# Fitting an antibody to a YcxB-like protein

How can an antibody cover exposed aromatic rings while satisfying the charges and backbone groups beside them? That is the problem posed by this patch of strands and loops on a YcxB-like protein domain-containing protein from Cytobacillus. Nothing here is assayed: every structure and every effect on binding is a model's prediction.

Target: MELIASLTYIKVVRKIDWNVQKYEEIESEIKLFDEKIIWSEDEIDIQAVFDISFRESKKKLGTLYLHTNRGVYPFYMKDVPKHFIEQYRNLIKK

Starting antibody Fv: VH: QVQLQESGPGLVKPSQTLSLTCSFSGFPFNLRYLAIGWIRQPSGKGLEWLAHIFADDDKGYNPSLKSRLTISKDTSKNQVSLKITSVTAADTAVYFCARVDALYWAFDSWGQGTLVTVSS VL: DIQMTQSTSSLSASVGDRVTITCRASQSIHGMINWYQQKPGKAVKLLIYWNDELQSGVPSRFSGSGSGTDYTLTISSLQQEDFATYFCQQSLQFPLTFGQGTKLEIK

Predicted complex (target, then binder):
């Protein structure tokens, strides 16, 4: 299972610091392999993914969406994920 | 033209099994992202997703009812069935089947609904 | 589970009015919201999917907007046939959940 493409996305995590609840943004990665897409605590088989799309925002980070048989997974990104989506589409082209 | 139609027993006694059938037409049920789903609405209340099934037999159930639900399909008849075991008065509702577009998890075509009453 | 709340259960309006129906999610749903119209004795109808995409065959007076936890369905000029109950539905996670509905009535 070889890494084909990777993207950095922004993940919001809840922290409790000095009895105060805070939300912090951290960077994480979503990785495309030949049989799976893997991110932080999760993975999904390529065969369960129907499409990958991206939606730009005027003031916010853009959002990459995995459209799957288990739902739609959103990933906030600073960069447009052209290469990642291209590699995905090349992979399922058969 | 996409059409879905529910059929059911109308009246069911408590503790029995409720069986529903969705007959559909007007689209090929072979696209990976299309499913048939069941939604119910108790009188004067909101909508509750129950289950769905894809053409490849992949399926999902509402966890709150999962132990009582069975969804199945007969592709040769363009039918999807739902069974709910051990019914109570809380299962009295209008039951809808609908086509699911799983690119957006939207119910893009609905049947008219069939009323099922659970009563002694 | 994600709870969808439509704080207004009933809304009165006149033909020609601009109407806004609101829906709040218990957590951010990233625009993954669909809107439906229900009339007595009729099949439920999808109006808007994925926050702001108009379903085919739905009049352009319907529009959706919002972000994070707060979303709206807008009818720009209410027509006689628009008196119905409207539901929002989140599609971020299972179980798929609906708001309890907002009934739009004639004033």
């Amino acid at each position: 299972m070889e890494l084909i493409a990777s993207l950095t996305y922004i993940k919001v995590v809840r922290k409790i610091d000095w009895n105060v609840q805070k939300y912090e943004e951290i960077e994480s990665e979503i990785k495309l392999f030949d049989e799976k897409i893997i991110w932080s605590e999760d993975e999904i088989d390529i065969q369960a993914v129907f499409d990958i799309s991206f939606r730009e925002s005027k003031k916010k980070l853009g959002t990459l969406y995995l459209h799957t048989n288990r739902g739609v997974y959103p990933f906030y990104m600073k960069d447009v994920p052209k290469h990642f989506i291209e590699q995905y589409r090349n992979l399922i082209k058969k | 033209q996409v059409q879905l139609q529910e059929s059911g027993p109308g009246l069911v006694k408590p503790s029995q099994t409720l069986s529903l059938t969705c007959s559909f037409s007007g689209f090929p049920f072979n696209l990976r992202y299309l499913a048939i789903g069941w939604i119910r609405q108790p009188s004067g209340k909101g909508l509750e997703w129950l289950a769905h099934i894809f053409a490849d037999d992949d399926k999902g159930y509402n966890p709150s009812l999962k132990s009582r639900l069975t969804i199945s399909k007969d592709t040769s008849k363009n039918q999807v069935s739902l069974k709910i075991t051990s019914v109570t008065a809380a299962d009295t509702a209008v039951y809808f089947c609908a086509r699911v577009d799983a690119l957006y998890w939207a119910f893009d075509s609905w049947g008219q609904g069939t009323l099922v009453t659970v009563s002694s | 589970d994600i709870q969808m709340t439509q704080s207004t259960s009933s809304l009165s309006a006149s033909v020609g009015d601009r109407v806004t129906i609101t829906c709040r999610a218990s957590q951010s749903i990233h625009g993954m919201i669909n809107w439906y119209q229900q009339k007595p004795g009729k099949a439920v109808k999808l109006l808007i999917y994925w926050n702001d995409e108009l379903q085919s065959g739905v009049p352009s007076r319907f529009s959706g907007s919002g972000s994070g936890t707060d979303y709206t369905l807008t009818i720009s000029s209410l027509q006689q046939e628009d008196f119905a109950t409207y539901f929002c539905q989140q599609s971020l996670q299972f179980p798929l959940t609906f708001g309890q509905g907002t009934k739009l009535e004639i004033k």

Numbering is sequential along each chain. Swaps carry forward only when a variant outranks the running best.

## Trial 1

With glutamate in place of both light-chain Gly31 and Asp52, where does the variant land relative to the start?

Prediction: Above it, becoming the running best. Light-chain Glu31 forms a salt bridge to target Arg55 where glycine had no steady contact, while position 52 gives up its bridge. Light-chain Leu92 gains a backbone hydrogen bond to target Val72. The relocated bridge may be better placed, though neither swap is tested alone.

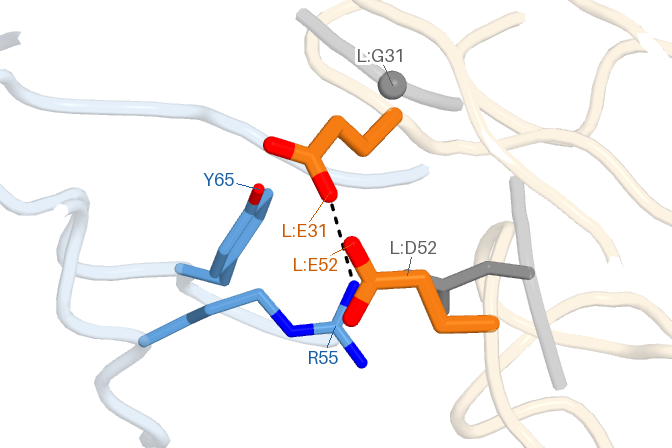
Light-chain Glu31 and Glu52 (orange) replace the old residues (gray) near target Arg55 and Tyr65 (blue). Only one of the repeated predictions is pictured each time, with dashes for its possible hydrogen bonds; the text goes by what most predictions agree on, which may be fewer bonds.

## Trial 2

With tyrosine in place of heavy-chain Leu103 and aspartate in place of light-chain Trp50, is less predicted affinity retained?

Prediction: Yes, less. The tyrosine adds hydrogen bonds to target Asp51 and His67. The aspartate pairs with target Arg55, but tryptophan's packing and light-chain Glu53's salt bridge disappear. The new polar contacts apparently cannot repay the losses.

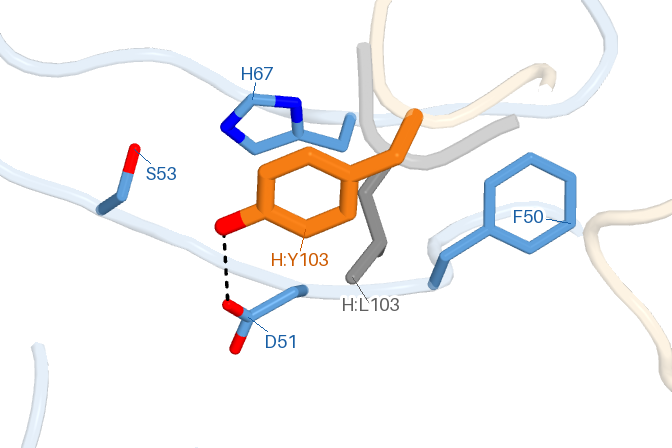
Tyrosine replaces heavy-chain Leu103 near target Phe50, Asp51 and His67.

## Trial 3

Up, down or flat: how does tryptophan in place of both heavy-chain Arg32 and light-chain Glu53 affect modelled binding?

Prediction: Sharply down. In the running best, the arginine hydrogen-bonds to the backbone of target Gln47 and Val49, and the glutamate pairs with target Arg55. The variant cannot be placed reliably, so its contacts offer no explanation.

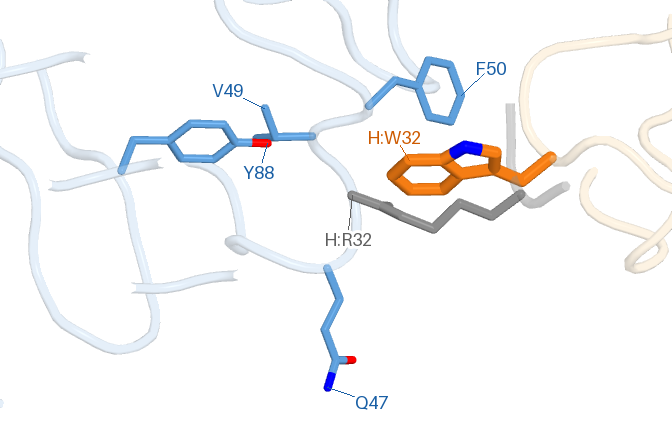
Tryptophan replaces heavy-chain Arg32, shown with target Gln47, Val49 and Phe50.

## Trial 4

Where does a variant with serine in place of heavy-chain Asp58 and aspartate in place of light-chain Ser91 land?

Prediction: Far below the running best. Heavy-chain position 58 loses its hydrogen bond to target Asn69. Light-chain position 91 still only grazes target Val72, so its new charge may lack a partner.

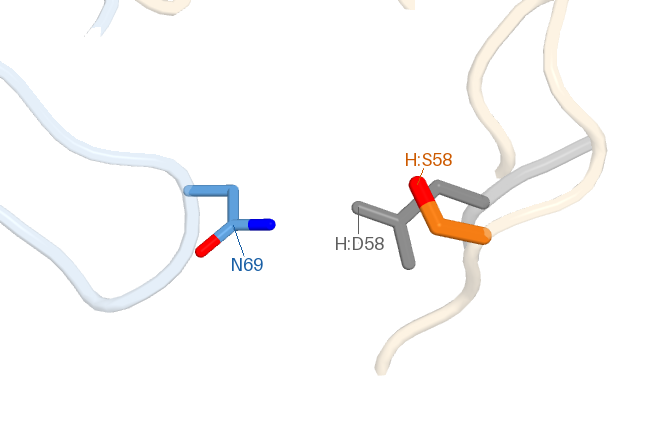
Serine replaces heavy-chain Asp58 near target Asn69.

## Trial 5

Does predicted affinity fall with aspartate in place of heavy-chain Ala102 and methionine in place of light-chain Trp50?

Prediction: Yes, greatly. The original alanine rests against target Phe50, and the tryptophan against target Arg55 and Tyr65. No dependable arrangement emerges for the variant, so a penalty for charge beside the phenyl ring is conjecture.

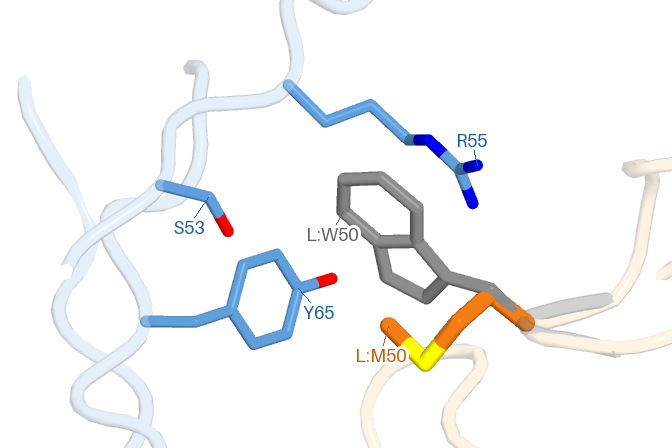
Methionine replaces light-chain Trp50, overlaid on the earlier design's pose with target Ser53, Arg55 and Tyr65.

## Trial 6

Is modelled binding up, down or flat with threonine in place of heavy-chain Phe54 and proline in place of light-chain Glu52?

Prediction: Far down. Threonine loses the ring's packing against target Phe50 and Asn69. Proline, like the glutamate, only brushes target Arg55, but light-chain Glu31 loses its salt bridge, perhaps because proline constrains the neighbouring loop.

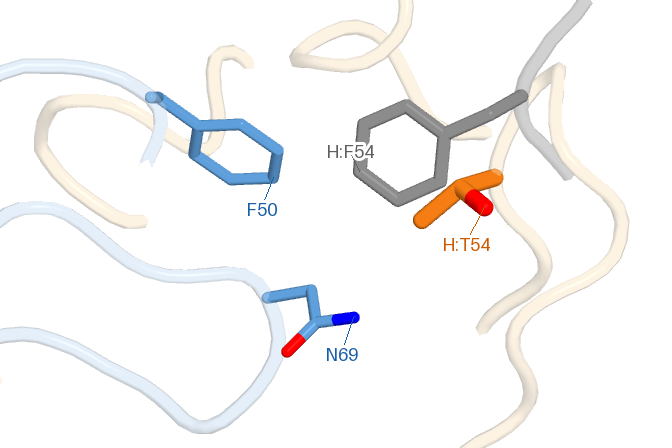
Threonine replaces heavy-chain Phe54 near target Phe50 and Asn69.

## Trial 7

With isoleucine in place of heavy-chain Leu103 and leucine in place of heavy-chain Trp105, where does the design land?

Prediction: On par, so the running best stays. Isoleucine keeps the backbone hydrogen bond to target His67 and packs against target Asp51 and His67 instead of Phe50. Tryptophan's bond to the target Thr68 backbone is lost, possibly offset by the new packing.

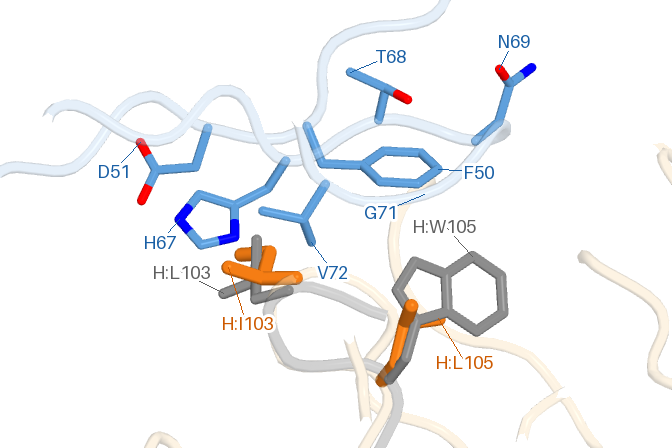
Isoleucine and leucine replace heavy-chain Leu103 and Trp105 near target Asp51, His67 and Thr68.

## Trial 8

Is less predicted affinity retained with leucine in place of heavy-chain Arg32 and tryptophan in place of light-chain Glu31?

Prediction: Yes, far less. Leucine still touches target Phe50 but cannot make arginine's hydrogen bonds. The new tryptophan trades a salt bridge for packing against target Arg55, which loses its contacts with light-chain Trp50. A new bridge from light-chain Glu52 seems insufficient compensation.

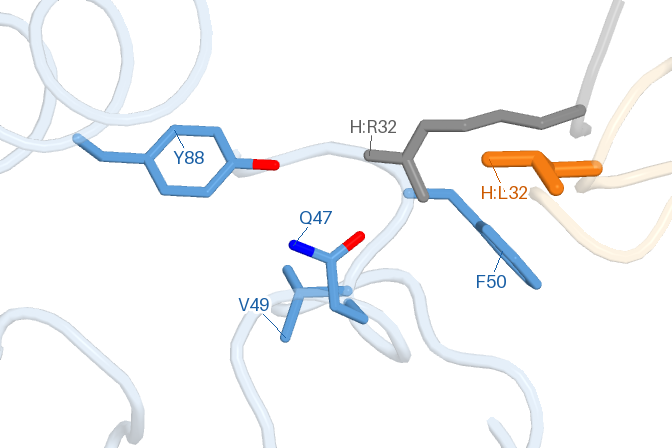
Leucine replaces heavy-chain Arg32 near target Gln47, Val49 and Phe50.

## Trial 9

Up, down or flat: how do valine in place of heavy-chain Tyr33 and threonine in place of heavy-chain Trp105 affect computed binding?

Prediction: Down. Valine maintains contact with target Phe50, while threonine loses tryptophan's hold on target Thr68 and Asn69. Since trial 7 tolerates a similar loss, removing the tyrosine ring may matter, or threonine may be too small and polar.

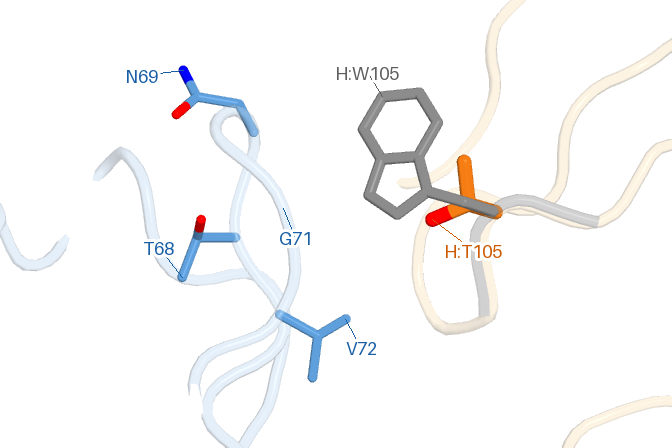
Threonine replaces heavy-chain Trp105 near target Thr68, Asn69 and Gly71.

## Trial 10

Where do phenylalanine in place of heavy-chain Ala102 and aspartate in place of light-chain Glu31 leave the design?

Prediction: Far below the running best. Phenylalanine might crowd target Phe50 where alanine fits, and the shorter acid might miss target Arg55. Without a trustworthy structure, both remain guesses.

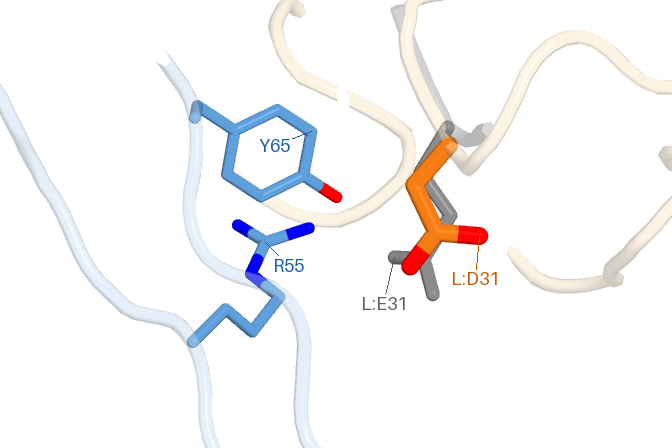
Aspartate replaces light-chain Glu31, shown with target Arg55 and Tyr65.

## Trial 11

Does predicted affinity drop with glycine in place of heavy-chain Leu103 and asparagine in place of heavy-chain Tyr104?

Prediction: Yes, steeply. Glycine preserves the backbone hydrogen bond to target His67 but loses contact with target Phe50. Asparagine scarcely reaches the histidine that tyrosine packed against. The backbone bond apparently needs side-chain packing around it.

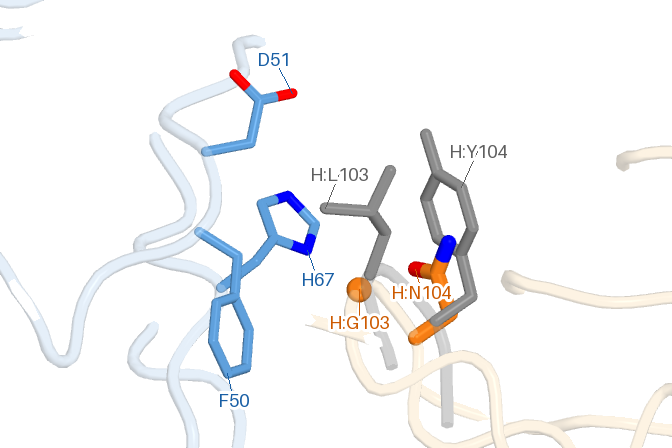
Glycine and asparagine replace heavy-chain Leu103 and Tyr104 near target Phe50 and His67.

## Trial 12

Is modelled binding up, down or flat with glycine in place of both heavy-chain Ala102 and light-chain Ser91?

Prediction: Up, and both swaps join the running best. Heavy-chain position 102 goes from packing against target Phe50 to skimming it, while light-chain position 91 still just grazes target Val72. These contacts do not explain the gain; glycine may let the loops settle with less strain.

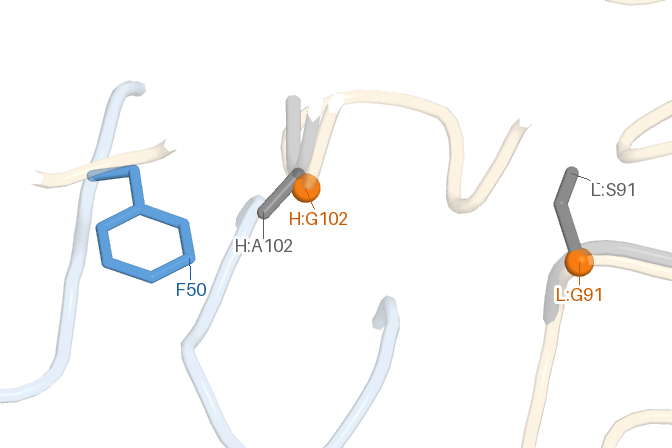
Glycines replace heavy-chain Ala102 and light-chain Ser91, shown with target Phe50.

## Trial 13

With lysine in place of heavy-chain Arg32 and leucine in place of heavy-chain Gly102, where does the variant land?

Prediction: Far below the running best. Both new residues touch target Phe50, but lysine keeps arginine's charge without its hydrogen bonds. Heavy-chain Trp105 also lets go of target Thr68 and Asn69, suggesting that added bulk shifts its loop.

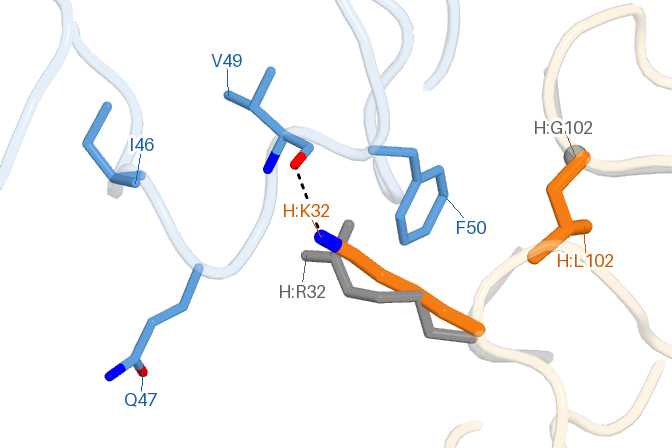
Lysine and leucine replace heavy-chain Arg32 and Gly102 near target Gln47, Val49 and Phe50.

## Trial 14

Is less predicted affinity retained with alanine in place of light-chain Glu52 and aspartate in place of light-chain Leu92?

Prediction: Yes, much less. Alanine gives up only a marginal contact with target Arg55. Aspartate keeps the backbone hydrogen bond to target Val72 but loses packing against target Val72 and Pro74. This nonpolar patch probably suits a charge poorly.

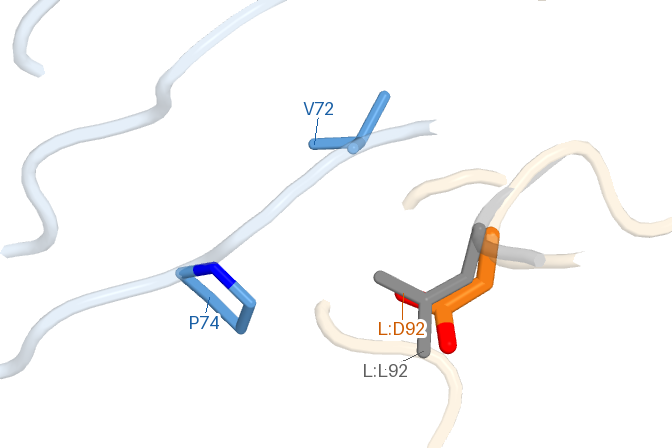
Aspartate replaces light-chain Leu92 near target Val72 and Pro74.

## Trial 15

Up, down or flat: how do phenylalanine in place of heavy-chain Arg32 and valine in place of light-chain His30 affect computed binding?

Prediction: Down. Phenylalanine keeps only arginine's contact with target Phe50. Valine adds packing against target Thr63 and Tyr65 but lacks histidine's hydrogen bond to target Tyr76. Losing the histidine ring or the polar contacts could be responsible.

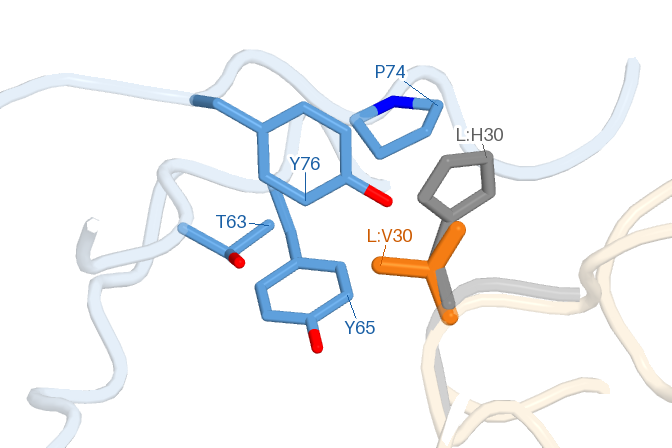
Valine replaces light-chain His30 near target Thr63, Tyr65, Pro74 and Tyr76.

## Trial 16

Where does the design land with asparagine in place of heavy-chain Arg32 and phenylalanine in place of light-chain His30?

Prediction: On par, leaving the running best unchanged. The same hydrogen bonds vanish as in trial 15, so they appear dispensable in this combination. A ring still lies against target Pro74 and Tyr76, and heavy-chain Phe54 gains contact with target Asn69, which may compensate.

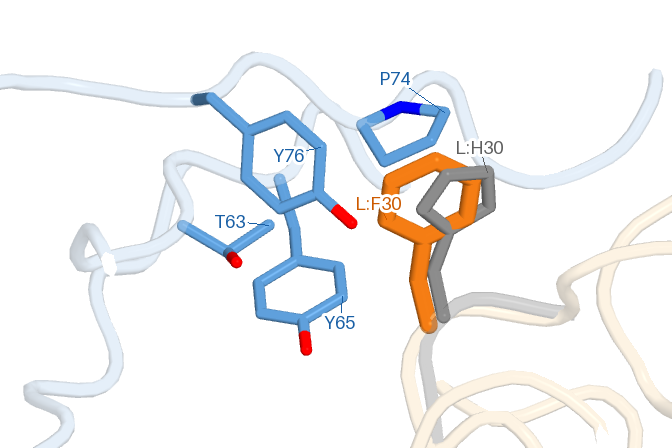
Phenylalanine replaces light-chain His30 near target Tyr65, Pro74 and Tyr76.

## Trial 17

Does predicted affinity fall with tyrosine in place of heavy-chain Phe54 and isoleucine in place of heavy-chain Leu103?

Prediction: Yes, it falls. Tyrosine still meets target Phe50, whereas isoleucine loses that contact and keeps those with target His67. Isoleucine is tolerated in trial 7, so the added hydroxyl or the different surroundings may matter; the contacts do not settle it.

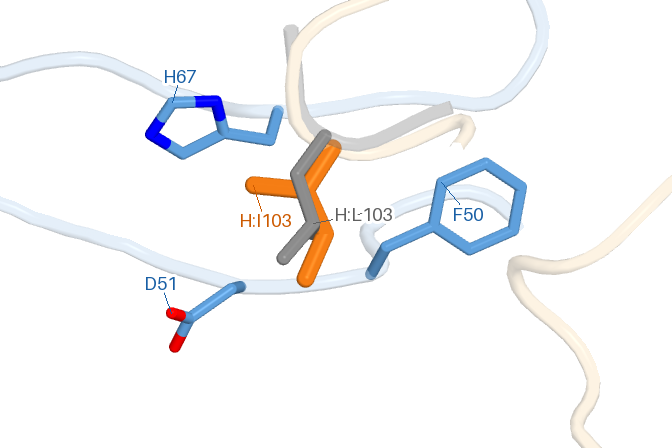
Isoleucine replaces heavy-chain Leu103 near target Phe50, Asp51 and His67.

## What this target wants

The overall best comes from trial 12 and is predicted to bind far better than the start. It carries light-chain Glu31, Glu52 and Gly91, and heavy-chain Gly102.

Final design: VH: QVQLQESGPGLVKPSQTLSLTCSFSGFPFNLRYLAIGWIRQPSGKGLEWLAHIFADDDKGYNPSLKSRLTISKDTSKNQVSLKITSVTAADTAVYFCARVDGLYWAFDSWGQGTLVTVSS VL: DIQMTQSTSSLSASVGDRVTITCRASQSIHEMINWYQQKPGKAVKLLIYWNEELQSGVPSRFSGSGSGTDYTLTISSLQQEDFATYFCQQGLQFPLTFGQGTKLEIK

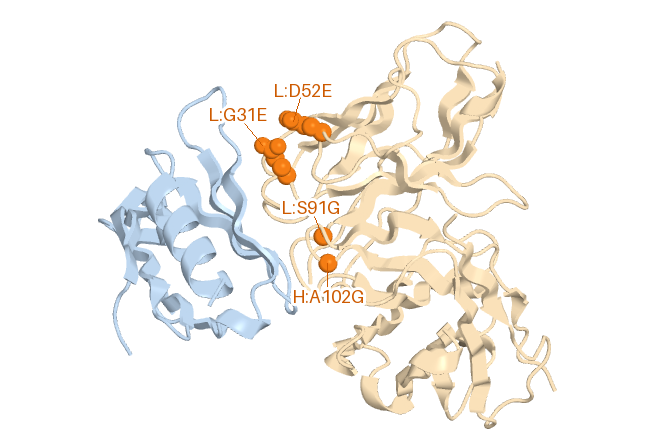
The final complex shows the target in pale blue, the binder in pale orange and side chains changed from the start as orange spheres.

Because all swaps come in pairs, preferences at single positions are inferences. Around target Phe50 and His67, the predictions favor aromatic and aliphatic packing from heavy-chain Tyr33, Phe54, Leu103 and Tyr104. Heavy-chain Arg32, Asp58 and Trp105 add hydrogen bonds, although the arginine and tryptophan are each replaceable in one combination.

At target Arg55, they favor the acids of light-chain Glu31 and Glu53 alongside the broad ring of light-chain Trp50. Along target Val72, Pro74 and Tyr76, they favor a ring at light-chain position 30 and a nonpolar side chain at light-chain position 92.

Finally, the predictions favor leaving room, with glycine at heavy-chain position 102 and light-chain position 91. They argue against bulk or charge at the former, aspartate at light-chain positions 91 and 92, and stripping away the packing around target Phe50 and His67.